The target is an Immunity 51 family protein from Ignatzschineriaceae.

Target sequence: MSDDIKPFHLLRHDHGKSSLFFSADAFYHDPVMVILVAGTGIDKDYFNGYAWKGIVTKFVMQEYPEVLAQLQFDPEADMFSMIAEDHALLERIAHQFRAFLRNGAAVEALLMATQ

Starting nanobody sequence: EVQLQASGGGLVQAGGSLRLSCAASRSIFRRYIMGWYRQAPGKQRELVASISPGGRTLYPDSVKGRFAISRDNAENTVYLQMNSLKPEDTAVYYCNTRNLFTEDFWGQGTQVTVSS

A model of the two together, with the target as the first chain:
Amino acid sequence: MSDDIKPFHLLRHDHGKSSLFFSADAFYHDPVMVILVAGTGIDKDYFNGYAWKGIVTKFVMQEYPEVLAQLQFDPEADMFSMIAEDHALLERIAHQFRAFLRNGAAVEALLMATQ
Amino acid sequence: EVQLQASGGGLVQAGGSLRLSCAASRSIFRRYIMGWYRQAPGKQRELVASISPGGRTLYPDSVKGRFAISRDNAENTVYLQMNSLKPEDTAVYYCNTRNLFTEDFWGQGTQVTVSS
């Protein structure tokens, strides 16, 4: 299951929490990303972990708002991470977010939504 | 499975026009970014147009104003209208679909030859 979630990485830590993370530039120079962010206020030249935090937050709010309080987001310039105690939750989010990102129409609709 | 069939290529004189078509065999067409690429002998394949599911378009400067991409979601078909053709537009033209994971499906190419 974990290799089905590329380019995401899921890591269980010794202290009981888990992290789901990916490099912000996994999609940075992809023509698909450029066309999808046009006109959304996201700067294609600074599509970083903070931009991904915005997208993941909107996705979770739309699809699974009840779990948002269980997630700690840890964006950086070159990486986005989220942390939770529930490993299975992060694994489910990874699969669901991956499926969402494969659907260009769904991504475009989310990025074009106001607020 | 997505299958793409590009058609509409041919021989045309400089200044002329051609319209390429790319039909998808599966209804997932609406979910993907559609694109046209070209490859001339001795050159790398290059993007010439792409279009989002919602109709937003992107063109490189070399064809902007001369080429227009469009999509017909009811017919699962993307088009490339090529106007004011130049000999340097001579290439094999390919259509493709893409998503954010760089998973692409490519059609067979169609030859466009622009004579001077």

All structures and effects described here are computed predictions, untested by experiment.

The first candidate, P53T/R98Q, is predicted to weaken binding greatly. In the starting binder, CDR2 Pro53 rests on target Gly104 and Ala105, while CDR3 Arg98 forms a salt bridge with target Asp30. Glutamine cannot supply that charge, a plausible cost, but the variant cannot be placed reliably and neither substitution is isolated. The starting sequence remains the working design.

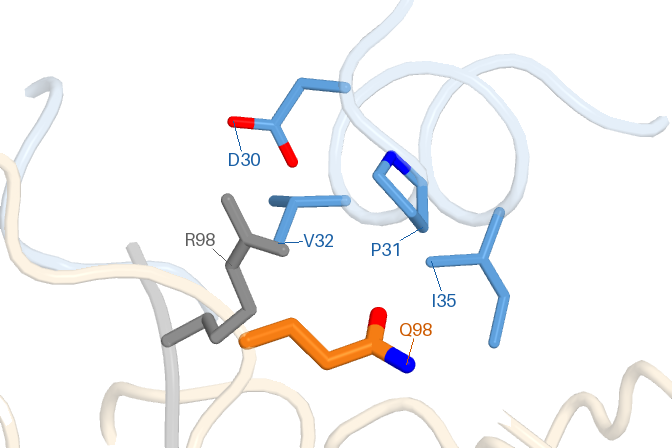
R98Q overlaid on the earlier pose near target Asp30 and Val32, with the old side chain gray, the new one orange and target residues blue. These views use one predicted model apiece and draw its polar contacts as dashes; the text follows the consensus of the predictions, so the two can differ.

With R98N/L100Y, the modelled interface deteriorates sharply. Binder Arg98 again loses its charge, and a larger, hydroxyl-bearing ring replaces Leu100, which sits in a hydrophobic patch including target Phe27, Met33, Leu36 and Leu101. No dependable pose emerges, and either change could be responsible.

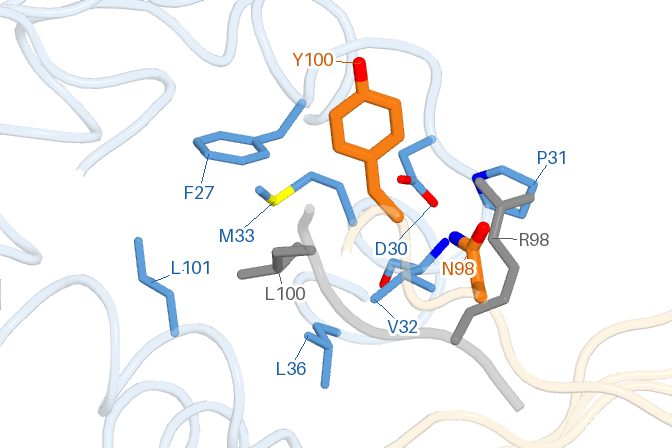
R98N/L100Y overlaid on the earlier pose, with target Phe27, Asp30, Met33 and Leu101.

P53V/R56I is predicted to weaken binding. In CDR2, Arg56 pairs with target Glu108 and hydrogen-bonds to the target backbone at Leu36 and Ala38. An isoleucine side chain can do neither, and replacing proline may loosen the loop, although the new geometry is uncertain.

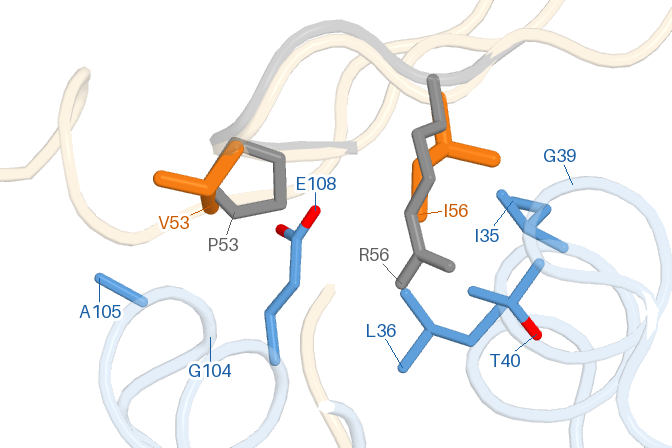
P53V/R56I beside target Leu36, Gly104, Ala105 and Glu108.

I33Y/L58K makes the modelled interface deteriorate severely. CDR1 Ile33 originally lies against target Val32, Ile35 and Leu36, and CDR2 Leu58 also meets that Ile35. A bulky ring and a charge may suit this aliphatic surface poorly, but there is no reliable pose to confirm it.

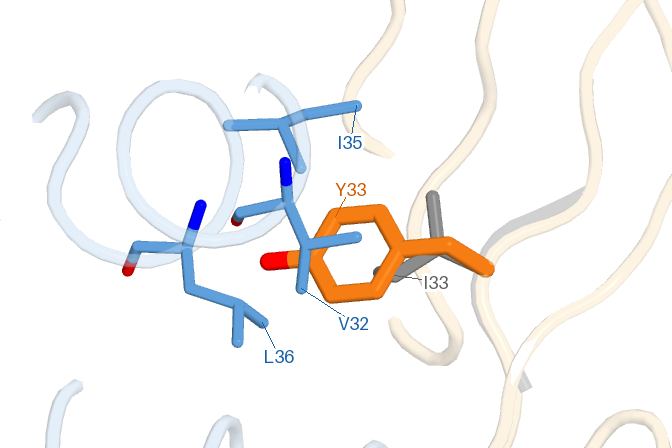
I33Y overlaid on the earlier pose against target Val32, Ile35 and Leu36.

S50H/L100D leaves predicted binding about the same. The binder's new Asp100 lies outside the hydrophobic patch, as might be expected of a carboxylate. The nanobody shifts, bringing its His50 and Ile33 against target Pro31 and Val34, which may compensate. Neither substitution is kept.

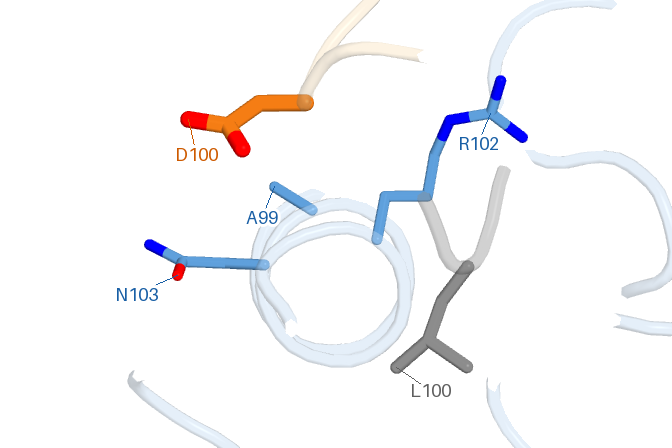
L100D near target Ala99, Arg102 and Asn103, with the old binder overlaid on the new pose.

I51L/F101Y is predicted to strengthen binding greatly. CDR2 residue 51 only grazes target Ile35 in either form. In CDR3, Tyr101 preserves the ring's packing against target Pro7, Phe27, Arg98, Leu101 and Arg102, and adds hydrogen bonds to the target backbone at Lys6 and Leu101. A hydroxyl that finds a partner at Lys6 without sacrificing packing is a likely contributor, though the substitutions are not tested separately. Both enter the working design.

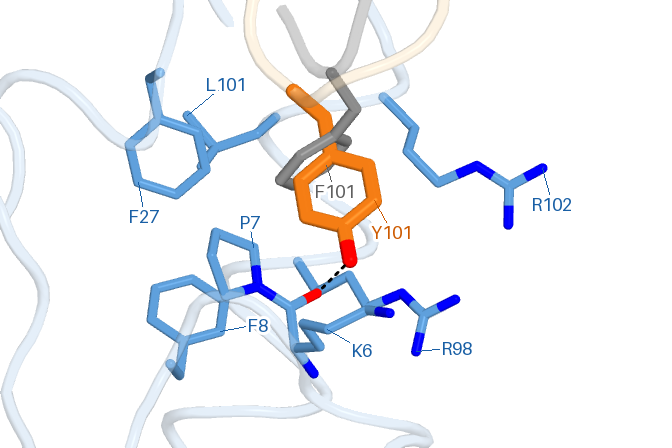
F101Y among target Lys6, Pro7, Phe27 and Leu101.

After R31I, the modelled interface is essentially as good as before. The substitution removes a CDR1 positive charge near target Arg102, while the hydrogen bond to target Gly104 persists. That bond joins two backbones, which may explain the indifference to the side chain. The working design keeps Arg31.

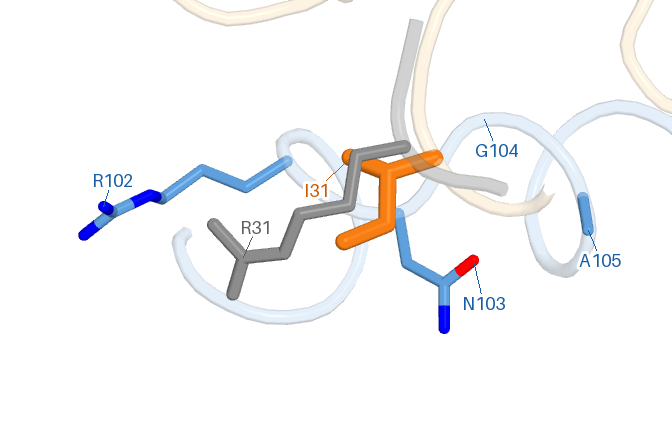
R31I alongside target Arg102 and Gly104.

L100F is predicted to weaken binding substantially. Binder Leu100 now touches target Met33, Trp52, Leu101 and Val107, with a backbone hydrogen bond to that Leu101. Phenylalanine reaches target Phe27, Asp30, Val32 and Leu36 but gives up Trp52 and the hydrogen bond, while binder Ile33 and Leu47 also lose contacts. In this setting the ring seems to fit at its neighbours' expense, and it is not adopted.

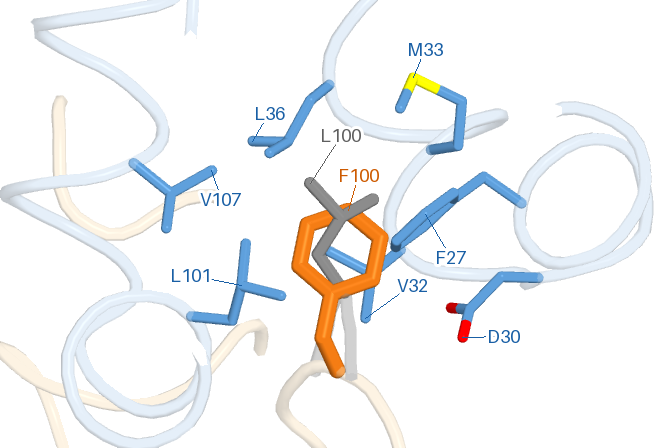
L100F amid target Phe27, Met33, Leu36 and Leu101.

With S50G/R56H/L58Y/L100F, the modelled interface improves. In CDR2, His56 trades the salt bridge with target Glu108 for a hydrogen bond and meets target Gly39 and Met112, while Tyr58 extends to target Ala38. The pose shifts, bringing binder Ile33 and Leu47 onto target Ile35. Binder Phe100 touches much the same patch as it does when introduced alone, so the CDR2 changes apparently accommodate or outweigh the ring's cost. All four substitutions join the working design.

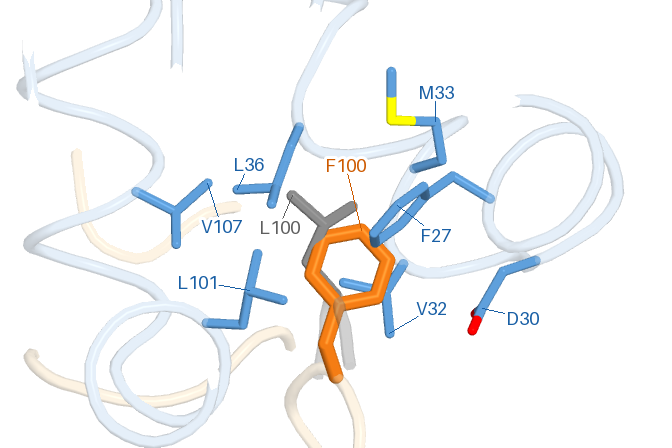
L100F with target Phe27, Asp30, Val32 and Leu36.

I33V/S52A/H56Y/T102I causes a large deterioration in the modelled interface. Binder Ser52 and His56 both hydrogen-bond to target Glu108, and their replacements do not. Binder Val33 and Ile102 gain some packing, but Tyr101 loses part of its own. Depriving the target carboxylate of partners is a plausible cause, and the candidate is set aside.

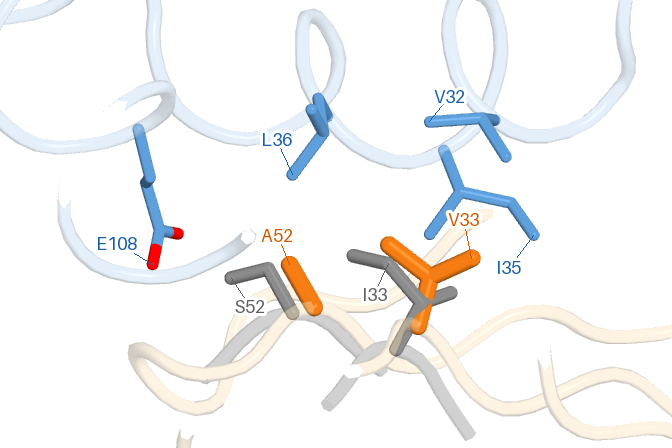
I33V/S52A near target Val32, Ile35, Leu36 and Glu108.

G50H/N99K/F100H/Y101P is predicted to weaken binding drastically. It replaces both CDR3 rings that cover target Phe27 and Leu101, one with a polar imidazole and the other with a backbone-constraining proline. It also puts lysine where binder Asn99 bonds to the backbone of target Arg102. Any of these could hurt, but the pose is too uncertain to say which.

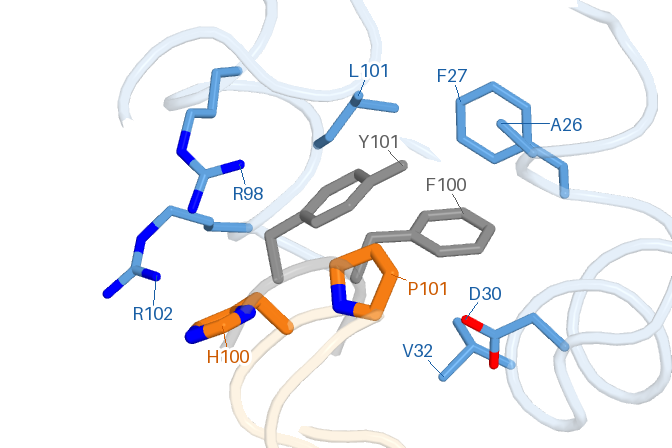
F100H/Y101P overlaid on the earlier pose, with target Phe27, Val32 and Leu101.

The modelled interface deteriorates markedly with R31I/P53S/H56K/T57S. Binder residues 31 and 57 make only glancing contact, and R31I alone is neutral in an earlier background. Suspicion therefore falls on losing the fit of binder Pro53 against target Gly104 and Ala105, or of His56 against target Gly39 and Glu108, though the variant has no trustworthy pose.

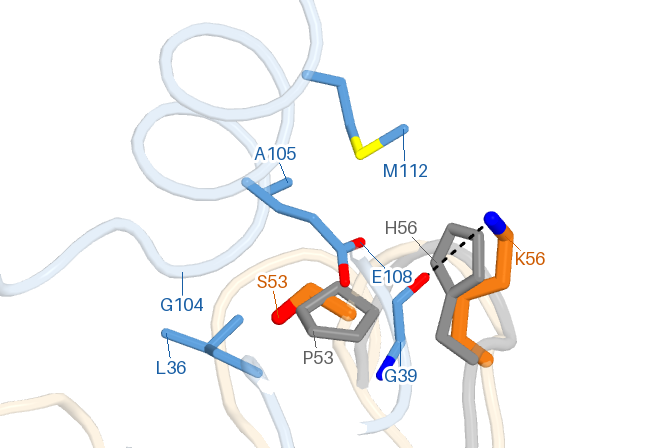
P53S/H56K beside target Gly39, Gly104, Ala105 and Glu108.

N99F is predicted to weaken binding. The new CDR3 ring touches more of the target, including Val32, Leu36 and Val107, but forfeits asparagine's hydrogen bond to the backbone of target Arg102. Broader packing apparently does not repay the loss of a well-placed polar group, and the binder keeps Asn99.

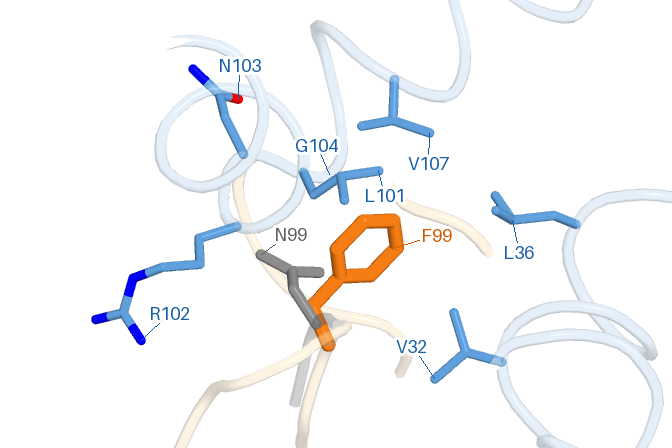
N99F among target Val32, Leu36, Arg102 and Val107.

Under R30L/Y101E, the modelled interface deteriorates. CDR1 residue 30 merely brushes target Ala105 before and after. Binder Glu101 stays against target Pro7 and Arg98 but lacks tyrosine's contacts with target Lys6, Phe27 and Leu101. Despite the basic residues nearby, this site seems to prefer a ring to a negative charge. The working design is unchanged.

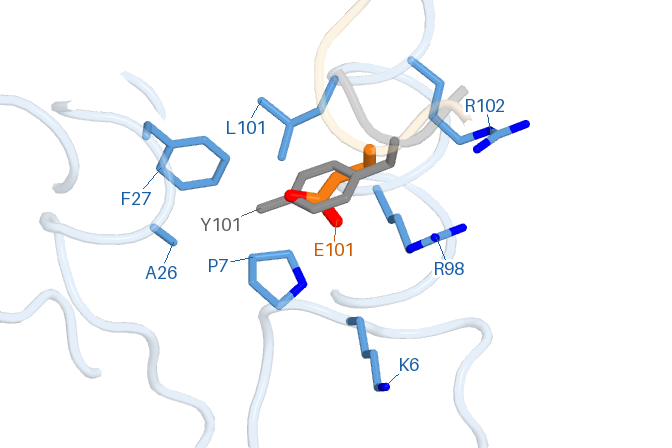
Y101E with target Pro7, Phe27, Arg98 and Leu101.

I33T is predicted to strengthen binding. The smaller CDR1 side chain still meets target Ile35 and Leu36, with no new hydrogen bond of its own. Nearby, binder Ser52, Pro53 and His56 gain packing against target Ile35, Leu36 and Ala38 respectively, while binder Tyr58 leaves Ile35. Trimming the side chain may let CDR2 settle closer. Thr33 is carried forward.

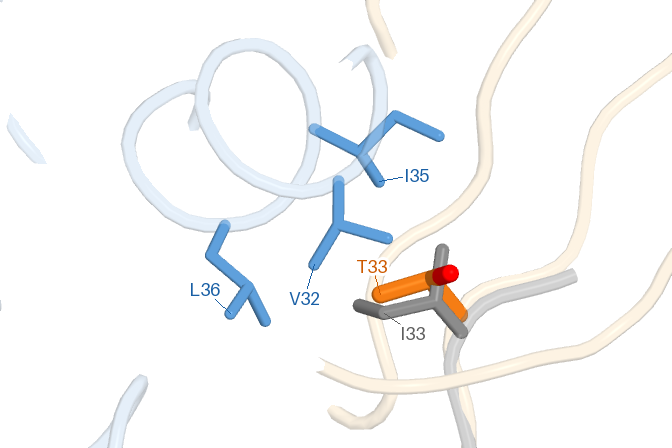
I33T against target Val32, Ile35 and Leu36.

T33V/G50S/H56R/R98H is predicted to weaken binding greatly. Binder positions 50 and 56 revert to their starting residues, and position 33 loses its hydroxyl. Histidine, shorter and mostly neutral, is unlikely to maintain the salt bridge from binder Arg98 to target Asp30. Without a dependable pose, the causes remain unresolved.

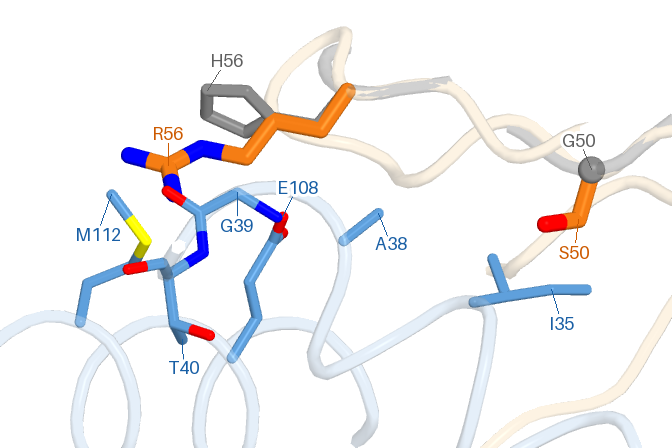
G50S/H56R overlaid on the earlier pose near target Ile35, Ala38, Gly39 and Glu108.

The best design overall carries I33T/S50G/I51L/R56H/L58Y/L100F/F101Y. Its interface is modelled with confidence, and it is predicted to bind far more strongly than the starting nanobody.

Final sequence: EVQLQASGGGLVQAGGSLRLSCAASRSIFRRYTMGWYRQAPGKQRELVAGLSPGGHTYYPDSVKGRFAISRDNAENTVYLQMNSLKPEDTAVYYCNTRNFYTEDFWGQGTQVTVSS

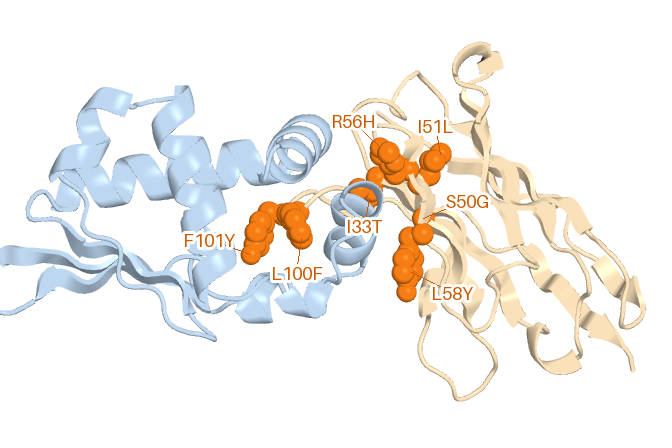
The final complex, with the target pale blue, the binder pale orange and side chains that differ from the start as orange spheres.

Against this target, the predictions favor a hydrophobic CDR3 centre flanked by polar anchors. Binder Phe100 and Tyr101 cover the patch around target Phe27 and Leu101, although phenylalanine at 100 is favored only in company with Gly50, His56 and Tyr58 in CDR2. Binder Arg98 supplies a positive charge for target Asp30, Asn99 bonds to the target backbone, and binder Ser52 and the Gly54 backbone engage target Glu108. Compact binder residues, Thr33 and Pro53, suit the surface around target Leu36.

The predictions disfavor a bulky hydrophobe at binder position 99 and enlarging Leu100 to phenylalanine on its own. They also argue against replacing binder Arg98, Pro53, Ser52 or the ring at 101, though that evidence comes only from combined substitutions. Added packing is favored mainly when the surrounding contacts are preserved or replaced.